A surface made mostly of β-strands offers a binder little grease to hold. This site, on a calcium-binding protein from a Pseudovibrio bacterium, is rich in serine, threonine and acidic residues, with scattered hydrophobic side chains, so a nanobody must pay for displacing water from polar groups. All structures and binding effects here are computed rather than measured, and may be mistaken.

Target sequence: MPSRNPGRDPGHDSDSYGRVTDYTNANSGKSYNGGNSDDLILGSQYNDTFSGGKGADRIEGGAGNDVLDGNRGSDTVKGGAGNDTITGGKGNDTLTGGTGSDTFIFERDDDKDVITDFDPGNDTILFEGFGNNRDSFNEIMNNASNQNGNVVINMGSGDELTLEGLSKSDLSSDDFSFG

Starting nanobody, the initial baseline: QVQLQESGGGLVAAGGSLRLSCAASGNISSIKLMGWYRQAPGKERELVASILGDKITNYADSVKGRFTISRDNAKNTVYLAMASLKPEDTAVYYCAAITNYLNILNEYDPNAYDYWGQGTQVTVSS

Predicted complex (target, then binder):
């Protein structure tokens, strides 16, 4: 039988994922680490732990409280339902928390990421390892701007976080954690 | 490598308070989640509290409302403020660290923790 990976972008082999891992019918939480290819990882309805590895990966946690890491490459990560912990990793990533109270983790050298649905008061952004210049709410706000209906936060050294559909006035200190 | 050193244990009367400290040194940038565990005589180690970053906390039901975990990033130190202490809180208290975000769902499993302190004794007299 020919091996064919379903893609997010129908109709072309150049848009196919190198590997498809589908846990949507699993009866328990799963752990999976992708390789160097562009992976599609579809989670179970339980607590999953996924890493995309290298490549432009798409990761969907499904239901449950998931830990999802795009790792390297320009990744698309969707938490789904439940309280998810999401990092894009290195590369320009697109992150969607979904429903529940979600935690987004950003580290130095994560480049330019977008959170499509950050929910102030329910979700939290953890900035890890940015040092004194980005270790308080006031410093985050001093480096944030409203742009075209979004909040864009300059994290220095080419690192940037965009919160779609929000303004600075929607955010409070409870939305941010620092490590 | 990471080194964790607890302090602040001791003998306290029931209803009293103590504050434990866990100072981290070495490769502290690798630390992602910090937890306090305790082990009473004849019991297994159990998670008491955990903290991710400086604000994302979790507590065992037996200590909610009495214990507070906090983290001082400038001092690389995690604290456990214990109030309204009871004789059943008597245990050796350990701090521990998870260094991989992919393991943070396993905070109730001692095997998920990469580093442990040596422990500090808390004894609550009736």
């Amino acid at each position: 039988m020919p091996s064919r990976n379903p893609g997010r972008d129908p109709g072309h082999d150049s848009d196919s994922y190198g590997r498809v891992t589908d846990y949507t019918n699993a009866n328990s939480g799963k752990s999976y680490n992708g390789g160097n290819s562009d992976d599609l990882i579809l989670g179970s309805q339980y607590n999953d732990t996924f890493s995309g590895g290298k490549g432009a990966d798409r990761i969907e946690g499904g239901a449950g409280n998931d830990v999802l890491d795009g790792n390297r490459g320009s990744d698309t990560v969707k938490g789904g339902a439940g309280n998810d912990t999401i990092t894009g990793g290195k590369g320009n990533d697109t992150l969607t928390g979904g429903t529940g109270s979600d935690t987004f983790i950003f580290e130095r050298d994560d480049d330019k990421d977008v959170i499509t649905d950050f929910d102030p008061g329910n979700d939290t952004i953890l900035f890890e390892g940015f040092g004194n210049n980005r270790d308080s709410f006031n410093e985050i706000m001093n480096n944030a701007s409203n742009q075209n209906g979004n909040v864009v936060i300059n994290m220095g050294s080419g690192d940037e976080l965009t919160l779609e559909g929000l303004s600075k006035s929607d955010l409070s200190s409870d939305d941010f954690s620092f490590g | 490598q990471v080194q964790l050193q607890e302090s602040g244990g001791g003998l306290v009367a029931a209803g009293g308070s103590l504050r434990l400290s866990c100072a981290a040194s070495g490769n502290i940038s690798s630390i992602k989640l910090m937890g306090w565990y305790r082990q009473a005589p004849g019991k297994e180690r159990e998670l008491v509290a955990s903290i991710l970053g400086d604000k994302i906390t979790n507590y065992a039901d037996s200590v909610k409302g009495r214990f507070t975990i906090s983290r001082d990033n400038a001092k690389n130190t995690v604290y456990l403020a214990m109030a309204s202490l009871k004789p059943e809180d008597t245990a050796v208290y350990y701090c521990a660290a998870i260094t991989n975000y992919l393991n943070i769902l396993n905070e109730y499993d001692p095997n998920a923790y990469d580093y442990w302190g040596q422990g500090t004794q808390v004894t609550v007299s009736s």

Numbering is sequential along each chain and follows no antibody scheme. Initially, the binder's CDR2 lies along the target's C-terminal strand, its CDR3 reaches across target residues T49, V67, T85 and I105, and K32 in its CDR1 forms a salt bridge with target E107. All swaps are in the binder.

## Mutant 1: D54N + I104Q

D54, in CDR2, hydrogen-bonds with target S177 and F178, while I104, in CDR3, rests against target V67 and T85. D54N + I104Q makes predicted binding much weaker, and the baseline stays.

N54 keeps the aspartate's contacts. Q104 hydrogen-bonds to T85 but leaves V67, and binder K32 gains a salt bridge to target E128. The cost may lie in the lost charge at 54 or the lost hydrophobic contact at 104.

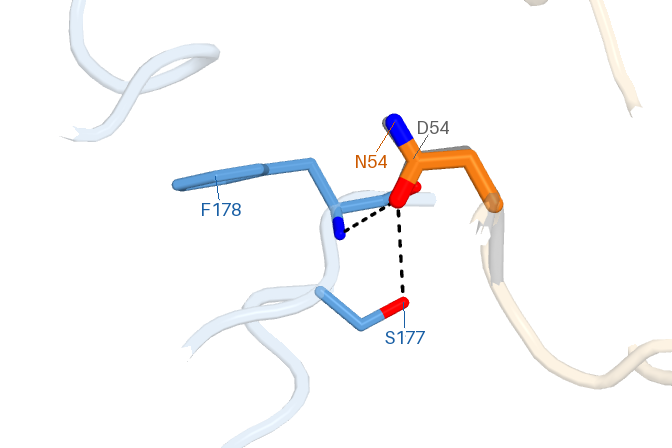
D54N beside target S177 and F178, with the old side chain gray, the new one orange and target residues blue. The close-ups each come from a single predicted structure, whose polar contacts are dashed; the description keeps to bonds found in a majority of the models.

## Mutant 2: L105N + E107R

In CDR3, L105 lies against target D66 and V67, while the binder's E107 has no lasting contact. Carrying L105N + E107R, the binder is predicted to interact more strongly with the target, and this becomes the baseline.

N105 stays against V67 and hydrogen-bonds to the backbone of target N65, and binder L52 gains a backbone hydrogen bond to target S177. R107 makes no stable contact, but removing a negative charge could help near an acidic surface. Either swap might be responsible.

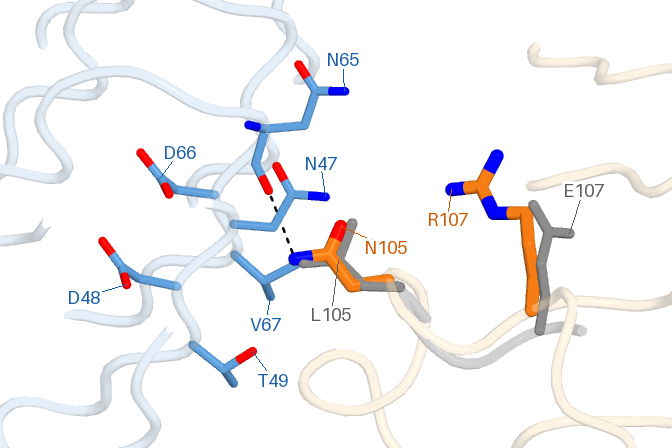
L105N + E107R, with target N47, T49, N65 and V67.

## Mutant 3: I31E + I104S

I31, in CDR1, only grazes target E128, and I104 covers target V67 and T85. For predicted binding, I31E + I104S is severely detrimental, and both swaps are dropped.

No reliable bound arrangement emerges. Plausibly, glutamate is repelled by E128, or serine is too small and polar to replace isoleucine.

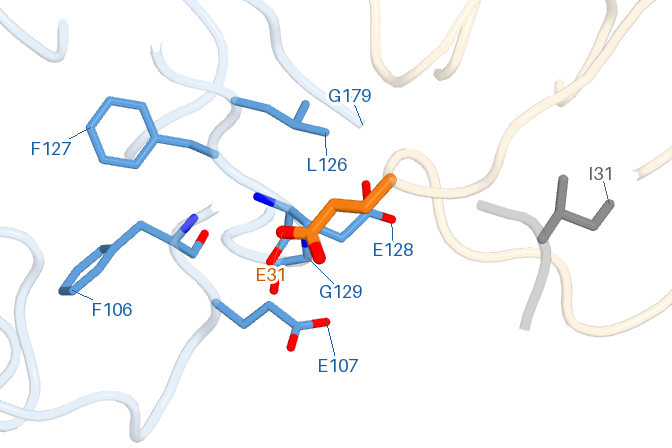
I31E overlaid on the earlier pose, near target E107, L126 and E128.

## Mutant 4: L102Y + N105R

L102, in CDR3, sits against target T49, and N105 engages the target's N65 backbone and V67. Introducing L102Y + N105R sharply lowers predicted affinity, so the baseline stands.

Y102 hydrogen-bonds to target S51 and D69, and R105 to target S31, T49 and the N47 backbone. However, the N65 bond disappears and binder Y101 leaves target L126. These bulkier side chains may unseat the loop, and exposed hydrogen bonds may barely repay the water they displace.

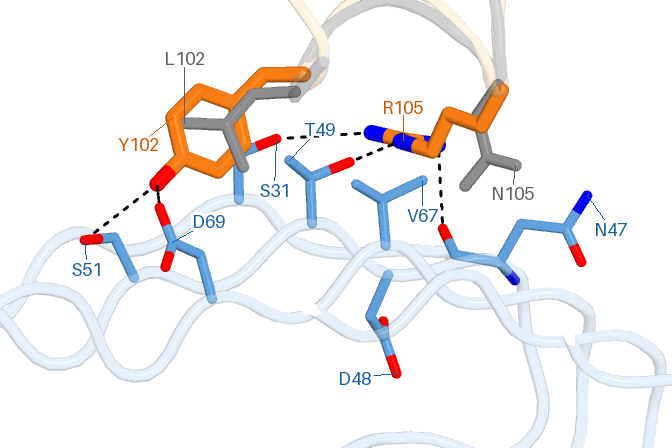
L102Y + N105R, with target S31, N47, T49, S51 and D69.

## Mutant 5: L33F + Y108G

Neither L33 in CDR1 nor Y108 in CDR3 touches the target consistently. After L33F + Y108G, the binder is expected to hold on more tightly, and both swaps join the baseline.

The new residues also lack lasting contacts. Binder N105 gains a hydrogen bond to the target's D48 backbone, while L52 loses its bond to target S177 and Y101 its contact with target L126. The benefit is probably indirect, perhaps through loop shape.

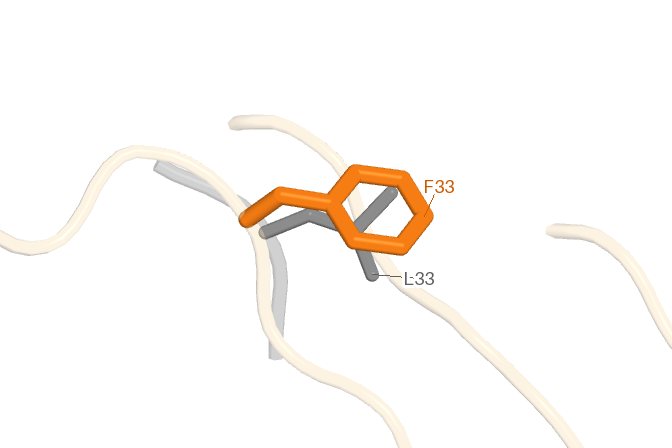
L33F, with no target residue near enough to draw.

## Mutant 6: D54E + L102F

D54 bonds to target S177 and F178, and L102 now meets target T49 and S51. D54E + L102F makes computed binding far weaker and is set aside.

E54 keeps a backbone bond to S177 but no longer hydrogen-bonds to F178, and binder I56 slips off S177. F102 adds contact with target F50. Glutamate's extra carbon may spoil the fit against the strand, though the ring could also contribute.

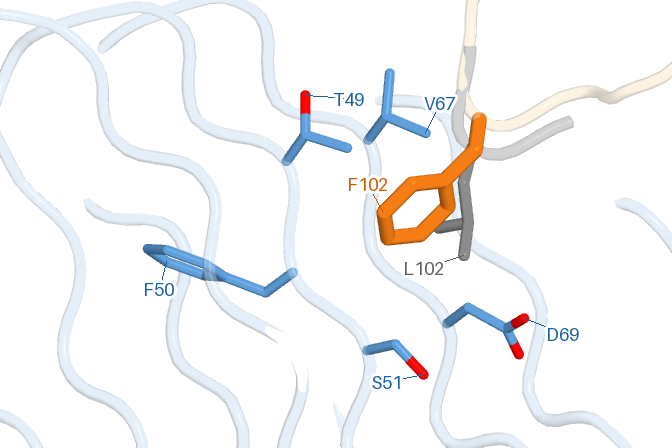
L102F, with target T49, F50 and S51.

## Mutant 7: N105L + R107Q

N105 now hydrogen-bonds to target T49 and the D48 and N65 backbones, and touches V67. R107 has no regular partner. With N105L + R107Q, the predicted interaction roughly matches that of the baseline, which is retained.

L105 lies against target N47 and V67, Q107 stays free, and binder I104 regains contact with target V67 and T85. Hydrophobic contact apparently can substitute for the asparagine's bonds. The result also fits the idea that removing the binder's E107 helped earlier.

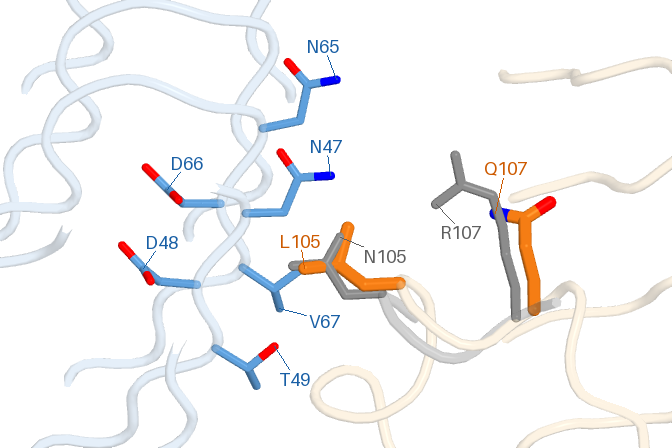
N105L + R107Q, with target N47, T49, N65 and V67.

## Mutant 8: D54R + K55R

Next to D54 and its bonds with target S177 and F178, K55 hydrogen-bonds to target S177 and the S173 and F176 backbones. In the prediction, D54R + K55R is highly detrimental to binding, and the baseline is unchanged.

The complex has no dependable pose. Adjacent arginines may be too bulky for this close backbone contact, despite the acidic residues nearby.

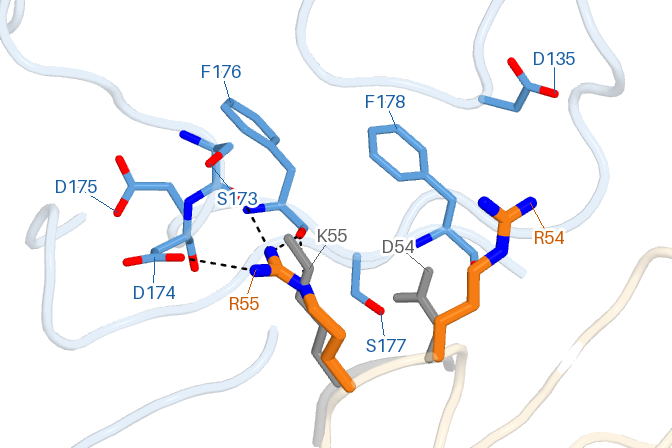
D54R + K55R, with target S173 through F178.

## Mutant 9: G53E + N105T

G53, in CDR2, brushes target L126 and S177 through G179, while N105 bonds to target D48, T49 and N65. Introducing G53E + N105T greatly lowers expected affinity, and neither swap is kept.

The binder cannot be placed with confidence. There may be no room for a side chain at 53, and branched threonine may not reach the asparagine's partners.

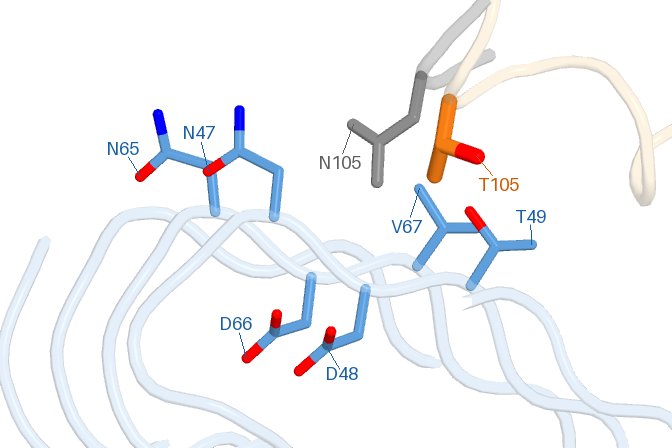
N105T overlaid on the earlier pose, near target D48, T49, N65 and V67.

## Mutant 10: I98A + I104L

I98, at the base of CDR3, has no persistent target contact, and I104 only skims target V67 in this baseline. After I98A + I104L, the modelled binder grips the target more tightly and becomes the new baseline.

L104 settles against target T85, while A98 stays out of contact. Leucine keeps the hydrophobic character that glutamine and serine lacked, and its branching may fit better, though A98 could instead help by reshaping the loop.

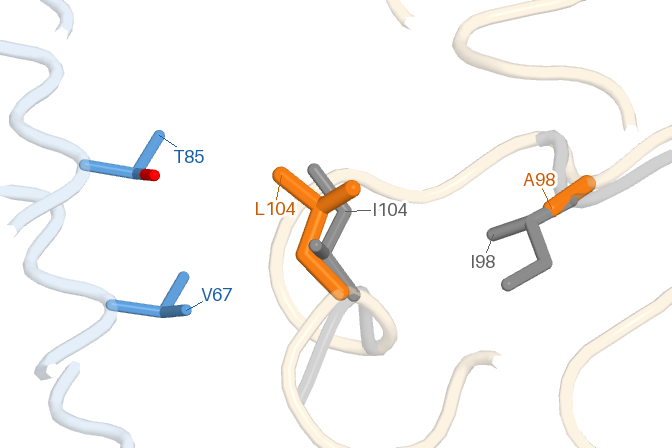
I98A + I104L, with target V67 and T85.

## Mutant 11: N105P + D109G

N105 engages target D48, T49, N65 and V67, whereas D109, further along CDR3, has no stable partner. N105P + D109G makes predicted binding much weaker, so the baseline remains.

Neither new residue holds a contact, and binder I56 leaves target T103. Proline cannot donate hydrogen bonds and constrains the backbone, which may prevent even the contact leucine makes here. Glycine may also loosen the loop.

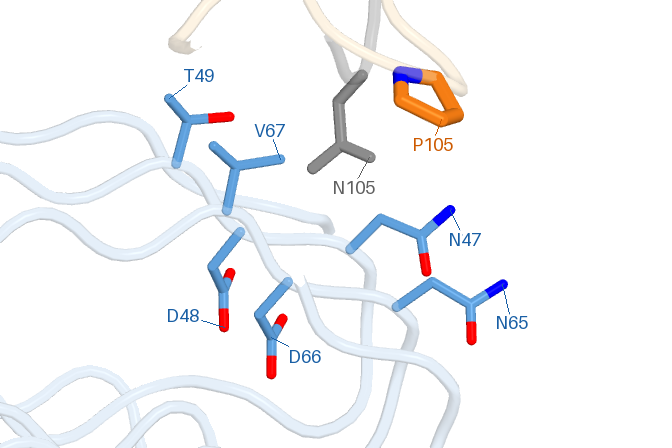
N105P, with target D48, T49, N65 and V67.

## Mutant 12: Y101D + N105P

Y101, in CDR3, leans on target I105 and hydrogen-bonds to target E128, while N105 bonds to target D48, T49 and N65. Carrying Y101D + N105P, the binder forms a far weaker computed interaction, and the mutant is discarded.

No trustworthy pose results. Beyond proline's likely cost, aspartate would strip the cover from target I105 and bring a negative charge toward E128.

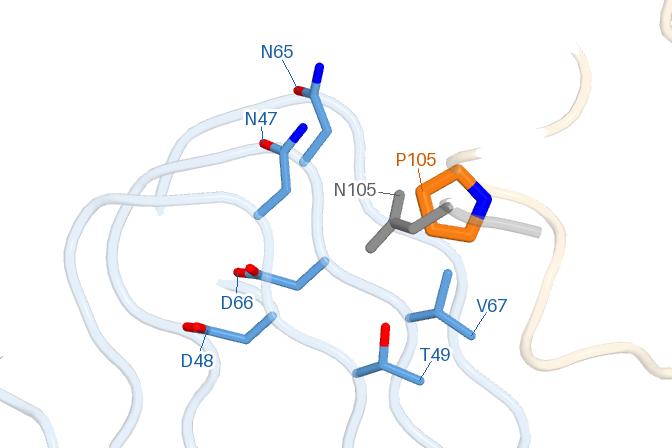
N105P in this mutant, with target N47 through T49 and N65 through V67.

## Mutant 13: I31R + D54E

I31 makes only glancing contact with target E128, and D54 is bonded to target S177 and F178. For expected binding, I31R + D54E is strongly detrimental, leaving the baseline in place.

Neither R31 nor E54 finds a lasting partner, and binder I56 loses target S177. Arginine gains no salt bridge with E128, and glutamate again seems to disturb CDR2.

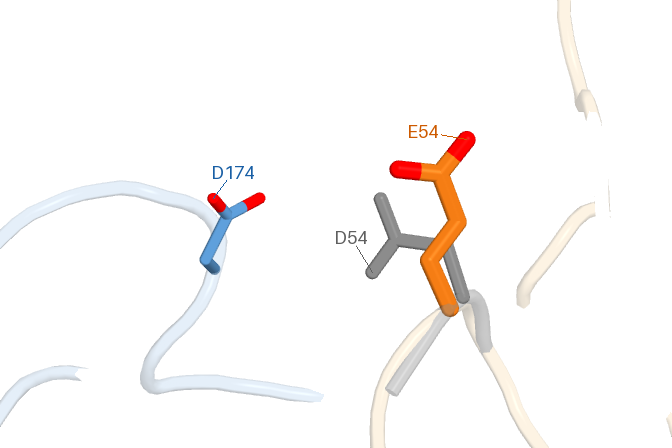
D54E near target D174, with the old binder overlaid on the new pose.

## Mutant 14: L102F + N111G

L102 rests on target T49, and N111, in CDR3, has no regular contact. Introducing L102F + N111G lowers predicted affinity, and the baseline holds.

F102 spreads across target T49, S51 and D69, G111 stays free, and binder L52 loses target I105. As with the earlier aromatics, broader contact brings no net gain. A ring may sit poorly on this polar patch, although its effect is never isolated.

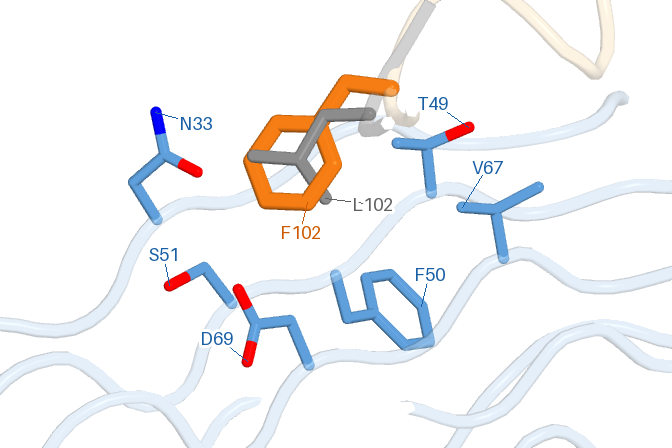
L102F, with target T49, F50, S51 and D69.

## Mutant 15: L52I + D54E

L52, in CDR2, nestles against target I105 and L126, and D54 binds target S177 and F178. After L52I + D54E, the binder is predicted to hold on more loosely, and neither swap is adopted.

I52 only grazes L126 and S177. E54 retains its backbone bonds but loses those made by aspartate's side chain. Both swaps preserve chemical character, so shape is the likely problem.

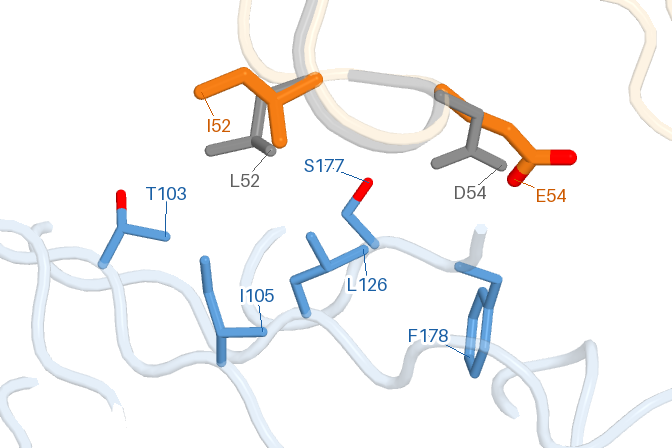
L52I + D54E, with target I105, L126, S177 and F178.

## What this target wants

The best design is mutant 10, which carries L33F + I98A + I104L + L105N + E107R + Y108G. It is predicted to bind far more strongly than the starting nanobody, with a confidently modelled interface.

Final sequence: QVQLQESGGGLVAAGGSLRLSCAASGNISSIKFMGWYRQAPGKERELVASILGDKITNYADSVKGRFTISRDNAKNTVYLAMASLKPEDTAVYYCAAATNYLNLNNRGDPNAYDYWGQGTQVTVSS

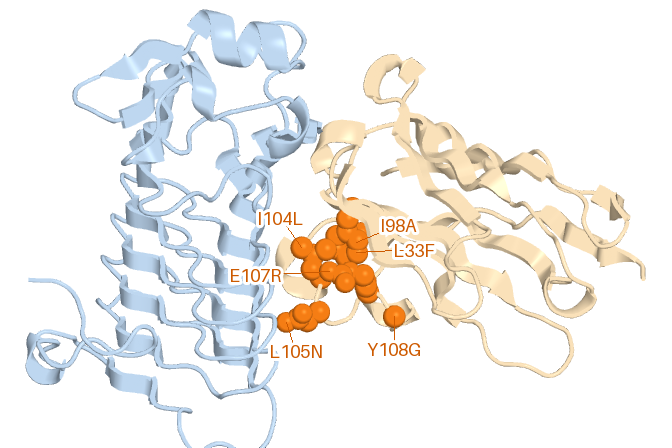
The final complex, with the target pale blue, the binder pale orange and side chains that differ from the start as orange spheres.

Because swaps come in pairs, preferences at single positions remain inferences. The predictions favor a CDR2 fitted closely to the target's C-terminal strand: leucine at 52 against target I105 and L126, glycine at 53, a short aspartate at 54 bonding to S177 and F178, and lysine at 55 reaching the S173 and F176 backbones. Binder I56 on target T103, T124 and S177, framework N73 on the F178 backbone and the K32 salt bridge to target E107 persist in the best design, though none is varied.

In CDR3, the predictions favor tyrosine at 101 between target I105 and E128, leucine at 102 on T49, and leucine at 104 on T85. Position 105 appears to accept either a hydrogen-bonding asparagine or a leucine against target V67. Residues without direct contacts also deserve attention, since changing 33 and 108 together improves predicted binding.

The predictions disfavor mutants with a charge at 31, a replacement for D54, an aromatic at 102, a polar residue at 104, or proline, arginine or threonine at 105. On this surface, they appear to reward close fit more than additional contacts.